Designing an antibody Fv against a Campylobacter coli WG repeat-containing protein

The target is a WG repeat-containing protein from Campylobacter coli: MARVELDGKIGFIDKSGEFAIKPEFDYVWDFREGLARVELDGKIGFIDKSGKIIAKPEFDDISYFSEGLAKVWLNGKIGFIDKSGKIIAKPEFDKV

The starting Fv, with heavy (HC) and light (LC) chains each numbered sequentially: VH: QITLKESGPTLVKPTQTLTLTCSFSGFPLNNDLVSVGWIRQPPGKALEWLALIDYQDITRHTTSLKTRLTISKDTSKNQVVLTMTNMDPVDTATYYCARTVTTEDHTDLRLDIWGQGTTVTVSS VL: ELVLTQPPSVSAAPGQKVTISCSGSSSSFGSRFVSWYQQLPGTAPKLLIYDNDERPSGIPDRFSGSKSGTSATLGITGLQTGDEADYYCGTTDNAATLVVFGGGTELTVL

Modelled complex:
Amino acid sequence: MARVELDGKIGFIDKSGEFAIKPEFDYVWDFREGLARVELDGKIGFIDKSGKIIAKPEFDDISYFSEGLAKVWLNGKIGFIDKSGKIIAKPEFDKV
Amino acid sequence: QITLKESGPTLVKPTQTLTLTCSFSGFPLNNDLVSVGWIRQPPGKALEWLALIDYQDITRHTTSLKTRLTISKDTSKNQVVLTMTNMDPVDTATYYCARTVTTEDHTDLRLDIWGQGTTVTVSS
Amino acid sequence: ELVLTQPPSVSAAPGQKVTISCSGSSSSFGSRFVSWYQQLPGTAPKLLIYDNDERPSGIPDRFSGSKSGTSATLGITGLQTGDEADYYCGTTDNAATLVVFGGGTELTVL
Repeated sequence: MARVELDGKIGFIDKSGEFAIKPEFDYVWDFREGLARVELDGKIGFIDKSGKIIAKPEFDDISYFSEGLAKVWLNGKIGFIDKSGKIIAKPEFDKV
Repeated sequence: QITLKESGPTLVKPTQTLTLTCSFSGFPLNNDLVSVGWIRQPPGKALEWLALIDYQDITRHTTSLKTRLTISKDTSKNQVVLTMTNMDPVDTATYYCARTVTTEDHTDLRLDIWGQGTTVTVSS
Repeated sequence: ELVLTQPPSVSAAPGQKVTISCSGSSSSFGSRFVSWYQQLPGTAPKLLIYDNDERPSGIPDRFSGSKSGTSATLGITGLQTGDEADYYCGTTDNAATLVVFGGGTELTVL
């Protein structure tokens, strides 16, 4: 896949020049373990390599995954999410 | 030792285009986690971020100057270049380049290496 | 758009402690990580603190950082005349590529 920018949004095209991921994000991090963090309107979510939204951009930040979990931040509170987008712990902790 | 150095003209006329180069020493610019930004400081004023090119070659610009700014990198020369069009006397400032290294745990800002700065005066 | 607010100036005598505040204009700032920069007269800024409270190698432990809610604080103990400088807080507004600085705080050591 090749990264492209259209009207200030980031997406990806495949080898045929078709959108594998439509340009709808303000920022897209590198894919790690088949998942990438994405930003839209100041919020972070994550997608898979097919462009499927696994977690909607609703968090202030999301860490990379460690042992199958990633930290999520919302309004200074920390929670946890798994690789399927399931919230394992709501953002309610001050520190972890 | 890692160093950054700004170079370019110190005097430009209004409406001219400013081109500044940030040259790196002590590490390759094509490091997977290195991003480079440009920050300016008008005399006696606060720091103002201008633009950044990240390790993925994604560029960002301060909103108020987006149409005037271009940032690019030339990895073969270990250089990052800032271009700013339509210069005006209010753009008189010291211009810094600085690097940050992306961490994998969370989103942060860590401008750990700065150039010494180059002062650009815009006068007719 | 995130705005970082700092007091314009602070002062204290040699040997004393001072704190410099940095307040964010949005609740999402509570989730952000703050860095602090020292700018000595006539020099480039230098990183003092990153990740709210971490010191780079070579920064003495009399410089400290903390963050609670939407407010971050730089603490300096054992003030020396060489600490007279401008101090800036910084963070990201959205992705790591959108940099925001506070307005700066001038520290005077009397």

All structures and binding outcomes here are computed predictions, not measurements.

Round 1 pairs HC Tyr55Asn with HC Asp105Pro. The tyrosine grazes target Tyr27, Trp29, Asp30 and Tyr64, while the aspartate forms a salt bridge with target Lys71. With these changes, the binder is predicted to hold the target far less firmly. No reliable pose emerges. Proline removes a charge and may distort CDR-H3, but either change could be responsible.

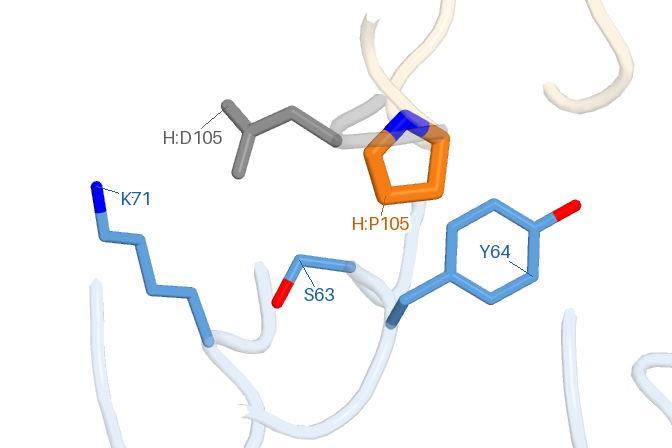
HC Asp105Pro near target Ser63, Tyr64 and Lys71, with the old side chain gray, the new one orange and target residues blue. In every panel, a dashed line is a polar contact in that particular model; the description keeps to bonds found in a majority of the models.

Round 2 tries HC Glu104Asp and LC Ala95Arg. The glutamate bridges to target Arg32 and rests against Tyr64, and the alanine sits on target Trp29. Once both are introduced, the model gives a much weaker binder. Its placement is uncertain. Aspartate may fall short of its partner, or arginine may overfill the alanine's space.

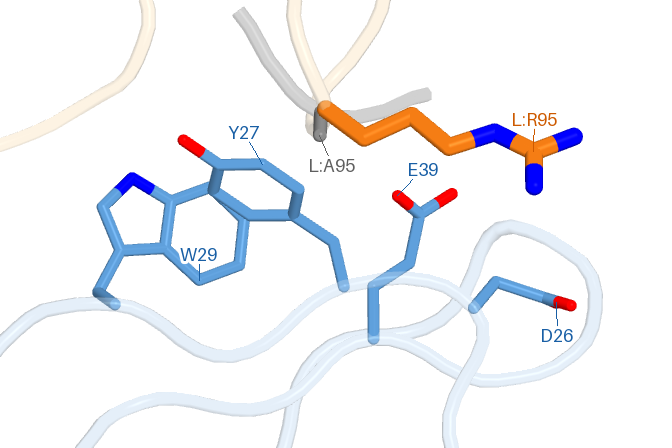
LC Ala95Arg with target Asp26, Tyr27, Trp29 and Glu39.

Round 3 evaluates HC Arg60Ile and HC Thr107Tyr. The arginine brushes target Asp26 and Tyr27, while the threonine hydrogen-bonds to target Asp61 through both backbone and side chain. Predicted binding is far weaker than for the starting design, which remains the working design. The pose is unresolved, though a bulky ring could plausibly disrupt the threonine's site.

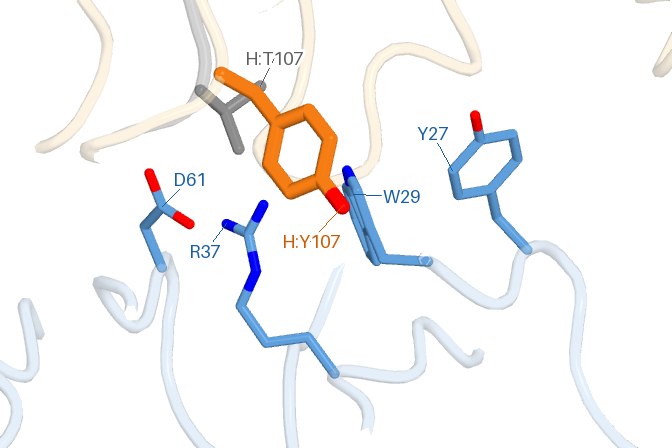
HC Thr107Tyr overlaid on the earlier pose, with target Trp29, Arg37 and Asp61.

Round 4 combines HC Asp54Phe and LC Phe33Tyr. The CDR-H2 aspartate touches and hydrogen-bonds to target Tyr27, and the CDR-L1 phenylalanine lies against target Trp73. With this pair, the modelled grip is far firmer, and both changes are kept. Each new ring packs against the same partner as before, and HC Asp32 gains a hydrogen bond to the backbone of target Asp30, despite their like charges. Aromatic packing on target Tyr27 may help, but this round cannot separate the changes.

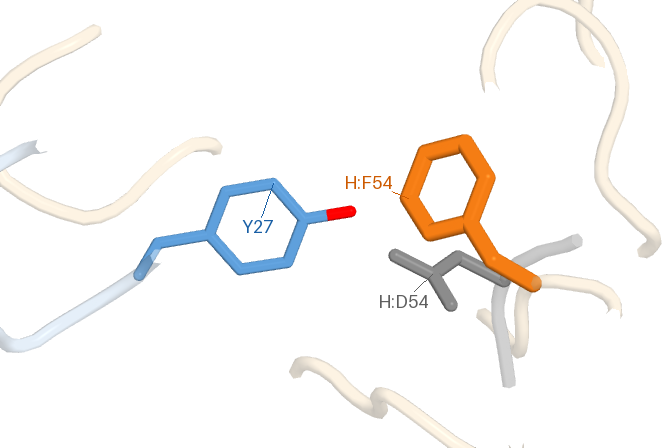
HC Asp54Phe beside target Tyr27.

Round 5 makes HC Leu33Ile and HC Glu104Val. The leucine only skims target Arg32 and Tyr64, whereas the glutamate forms a salt bridge with the first and a backbone hydrogen bond with the second. Once these are in, the binder is expected to be much weaker. It has no dependable pose, possibly because valine cannot pair with the arginine's charge.

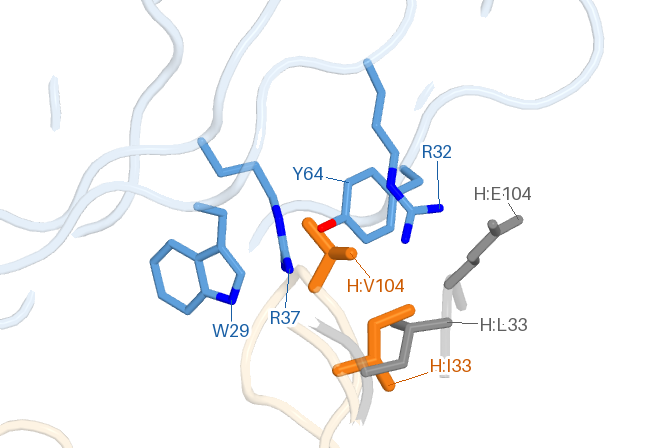
HC Glu104Val and HC Leu33Ile overlaid on the earlier pose, with target Arg32 and Tyr64.

Round 6 evaluates HC Phe54Asp and LC Arg32Lys. The phenylalanine rests on target Tyr27, and the arginine lightly contacts target Asp60 and Asp61. This variant is predicted to bind far more weakly than the working design. There is no trustworthy pose to inspect, but losing the ring is a reasonable suspect.

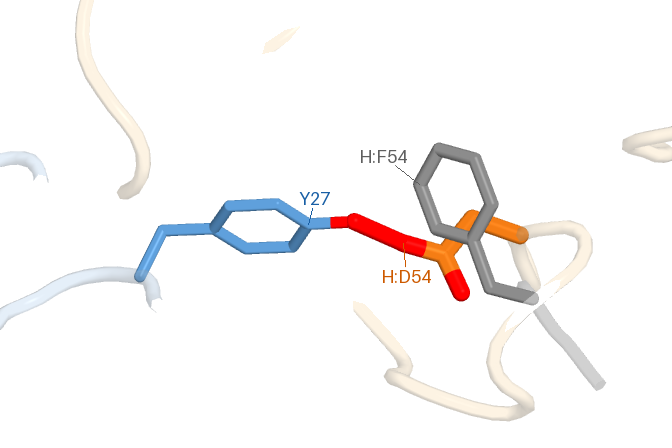
HC Phe54Asp beside target Tyr27.

Round 7 makes only LC Tyr33Phe, at the ring facing target Trp73. With this reversion, the binder holds the target more firmly in the model and becomes the working design. Phenylalanine packs against the same tryptophan, so the contacts do not explain the gain. HC Asp54Phe is now the sole difference from the start, which credits it with the improvement in round 4.

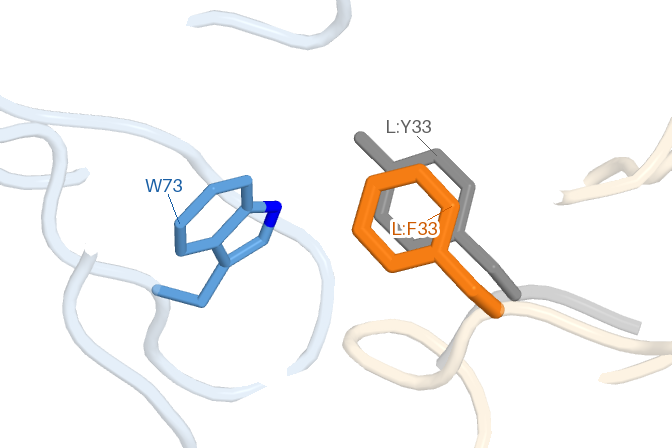
LC Tyr33Phe beside target Trp73.

Round 8 tests HC Arg60Gln, where the arginine now leans on target Tyr27 and forms a salt bridge with Glu39. Once glutamine is introduced, computed binding becomes much weaker. It merely grazes target Trp29, while LC Ala96 gains contact with that ring and LC Asn94 leaves target Gly42. The arginine's charge and reach both seem to matter.

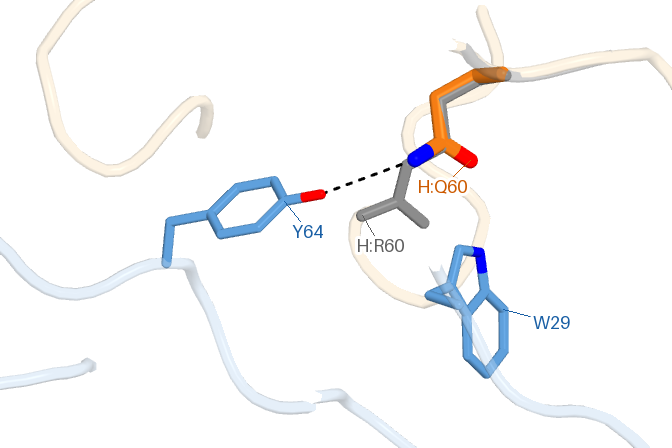
HC Arg60Gln with target Trp29 and Tyr64, the old binder overlaid on the new pose.

Round 9 evaluates HC Asp32Thr and HC Asp108Lys. The first aspartate contacts target Trp29, hydrogen-bonds to Asp30 and bridges to Arg32, while the second sits near the like charge of target Asp61. Predicted binding falls far below that of the working design, with no clear pose. Losing the CDR-H1 salt bridge may outweigh any relief of repulsion, or lysine may not fit.

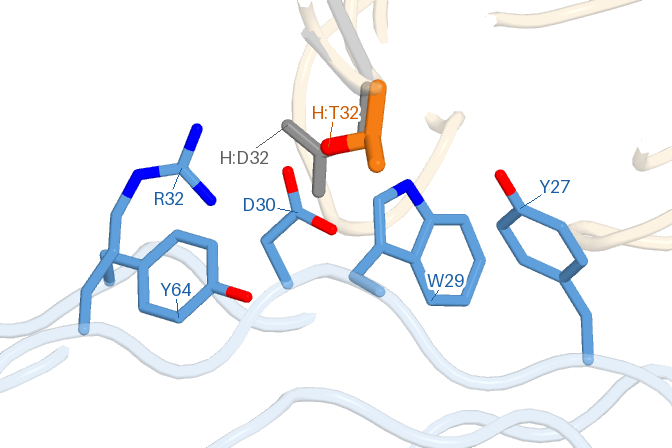
HC Asp32Thr overlaid on the earlier pose, with target Trp29, Asp30 and Arg32.

Round 10 pairs HC Asp108Ile, again near target Asp61, with LC Asn94Asp, where the asparagine touches target Gly42. With these changes, the expected hold is far looser. The model cannot place the binder reliably. One possibility is that the new CDR-L3 acid is repelled by target Glu39 and Asp60.

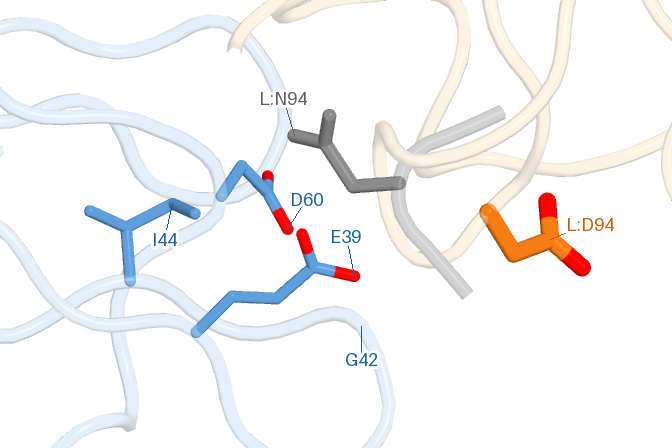
LC Asn94Asp overlaid on the earlier pose, with target Glu39, Gly42 and Asp60.

Round 11 combines HC Phe54Asp, at the ring on target Tyr27, with LC Thr97Ser, which has no consistent target contact. Once they are introduced, the binder is predicted to be much weaker. The aspartate hydrogen-bonds to target Tyr27, and the serine remains without a partner. HC Asp32 and HC Tyr55 lose contacts with target Asp30, and HC Glu104 loses packing against target Arg32. The ring probably helps seat the neighbouring loops.

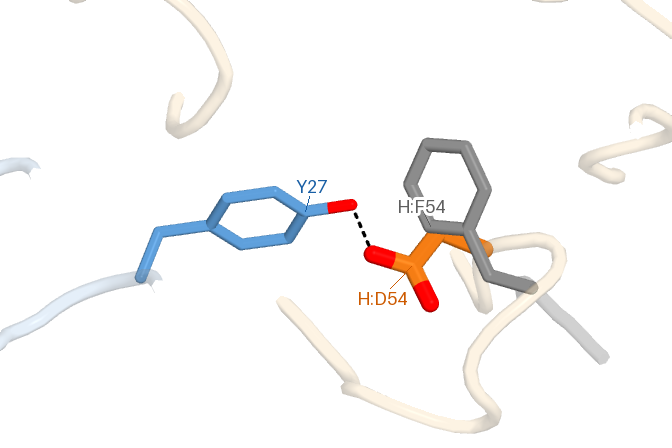
HC Phe54Asp with target Tyr27.

Round 12 evaluates HC Phe54Glu and LC Arg32Lys. The ring lies on target Tyr27, and the arginine here bonds to the backbone of target Asp60 and bridges to Asp61. This variant is predicted to bind more strongly than the working design and replaces it. The glutamate forms a salt bridge with target Arg3, HC Ile58 gains packing against target Val4, and the lysine just brushes target Asp60. Glutamate's extra carbon likely lets it reach a charge that aspartate misses. Round 6 fits that reading, though it also carried LC Tyr33, and the lysine's own effect is unknown.

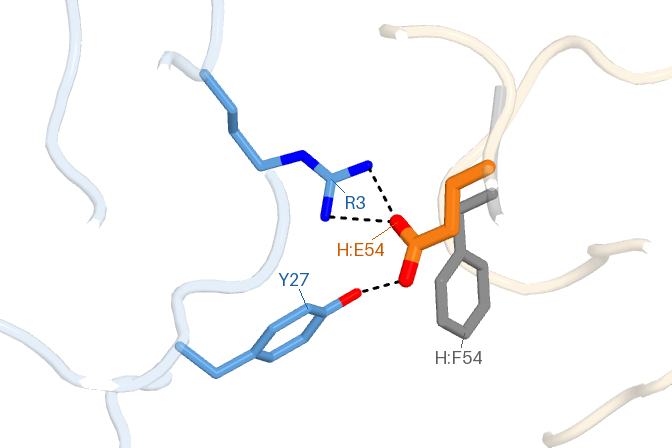
HC Phe54Glu with target Arg3 and Tyr27.

Round 13 tries HC Asp108Tyr, near target Asp61, and LC Ser31His. The serine nestles against target Asp60 and Trp73, hydrogen-bonding to that aspartate and to the backbone of Asn75 and Gly76. With both changes, the modelled hold is far less firm. No convincing pose appears, perhaps because histidine is too large for the serine's niche.

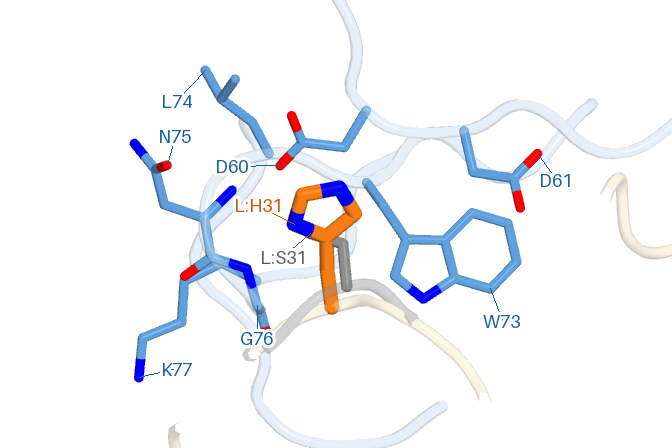
LC Ser31His overlaid on the earlier pose, with target Asp60, Trp73, Asn75 and Gly76.

Round 14 makes LC Ser31Asn in that same niche, plus HC Tyr55His, where the tyrosine touches and hydrogen-bonds to target Asp30. Once these are in, predicted binding becomes much weaker. Histidine keeps the hydrogen bond without the packing, and asparagine retains target Asp60 and Gly76 but loses Trp73 and Asn75. Although HC Asp32 and HC Gln56 gain hydrogen bonds, the links from HC Glu54 to target Arg3 and LC Ser27 to target Asn75 disappear, suggesting a shifted fit.

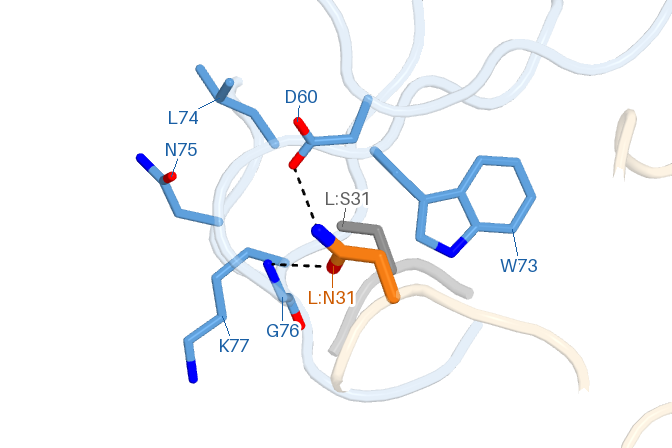
LC Ser31Asn with target Asp60, Trp73, Asn75 and Gly76.

Round 15 evaluates HC Asn31Arg and HC Glu104Lys. The asparagine hardly reaches target Asp30, while the glutamate engages target Arg32 and Tyr64. Computed binding is far weaker than the working design's, and the pose is uncertain. Putting lysine opposite an arginine probably turns attraction into repulsion.

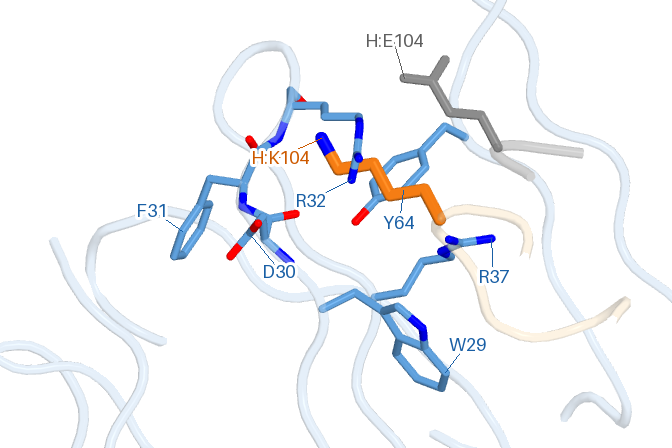
HC Glu104Lys overlaid on the earlier pose, with target Arg32, Arg37 and Tyr64.

Round 16 pairs HC Asp32His with LC Ser31Val, replacing an aspartate that bridges to target Arg32 and the serine bonded to target Asp60, Asn75 and Gly76. With these changes, the binder is expected to hold far less firmly. Histidine still contacts target Trp29 and Asp30 but makes no salt bridge, and valine touches target Trp73 and Gly76 without hydrogen bonds. Packing apparently cannot replace the missing polar contacts.

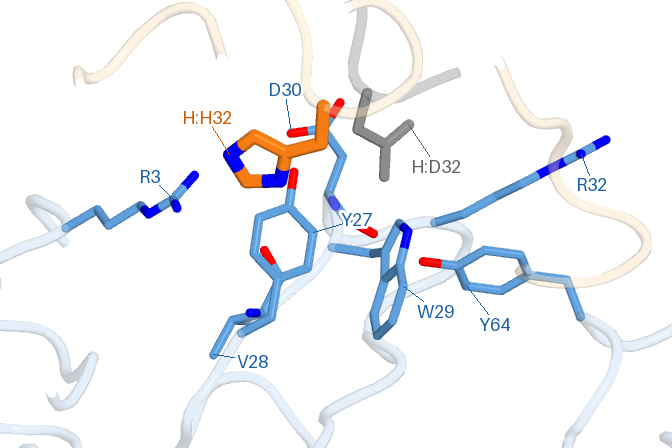
HC Asp32His with target Trp29, Asp30 and Arg32.

Round 17 tests HC Thr107His. The threonine sits among target Trp29, Arg37 and Ile44 while hydrogen-bonding to Asp61. Once histidine is introduced, the binder becomes weaker in the prediction. The bonds to target Asp61 survive and others form elsewhere, but contact with target Arg37 goes, as does the bridge from HC Arg60 to target Glu39. The larger side chain may nudge its neighbours out of place.

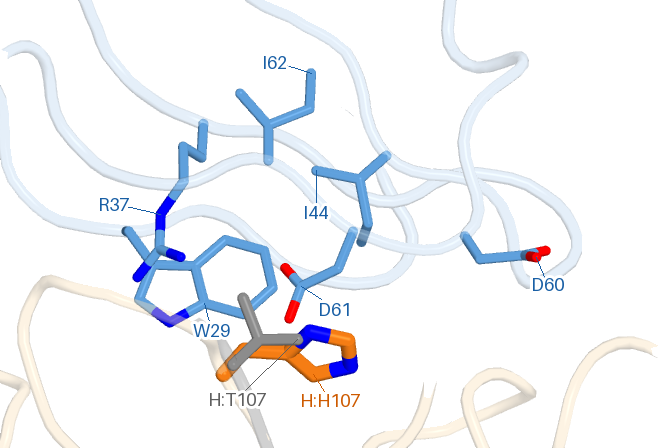
HC Thr107His with target Trp29, Arg37, Ile44 and Asp61.

The best design overall comes from round 12. It differs from the start by HC Asp54Glu and LC Arg32Lys, has a confidently modelled interface, and is predicted to bind far more strongly: VH: QITLKESGPTLVKPTQTLTLTCSFSGFPLNNDLVSVGWIRQPPGKALEWLALIEYQDITRHTTSLKTRLTISKDTSKNQVVLTMTNMDPVDTATYYCARTVTTEDHTDLRLDIWGQGTTVTVSS VL: ELVLTQPPSVSAAPGQKVTISCSGSSSSFGSKFVSWYQQLPGTAPKLLIYDNDERPSGIPDRFSGSKSGTSATLGITGLQTGDEADYYCGTTDNAATLVVFGGGTELTVL

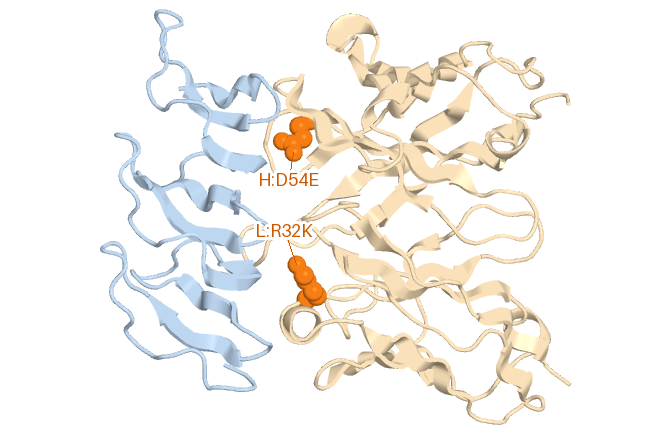
The final complex, with the target pale blue, the binder pale orange and side chains that differ from the start as orange spheres.

For this target, the predictions favor well-placed charge pairs. At HC 54 they favor glutamate reaching target Arg3, or phenylalanine against target Tyr27, over aspartate. They also favor HC Arg60 facing target Glu39, and HC Asp32 and HC Glu104 around target Arg32, although those acids were only changed alongside other residues. Small hydroxyl side chains appear to suit the snug sites, with HC Thr107 at target Asp61 and, again judging from paired changes, LC Ser31 between target Asp60 and the Asn75 loop. Against target Trp73, LC 33 does better as phenylalanine than as tyrosine. The things to avoid are extra bulk at the snug sites and shortening, neutralizing or reversing the side chains that carry these salt bridges.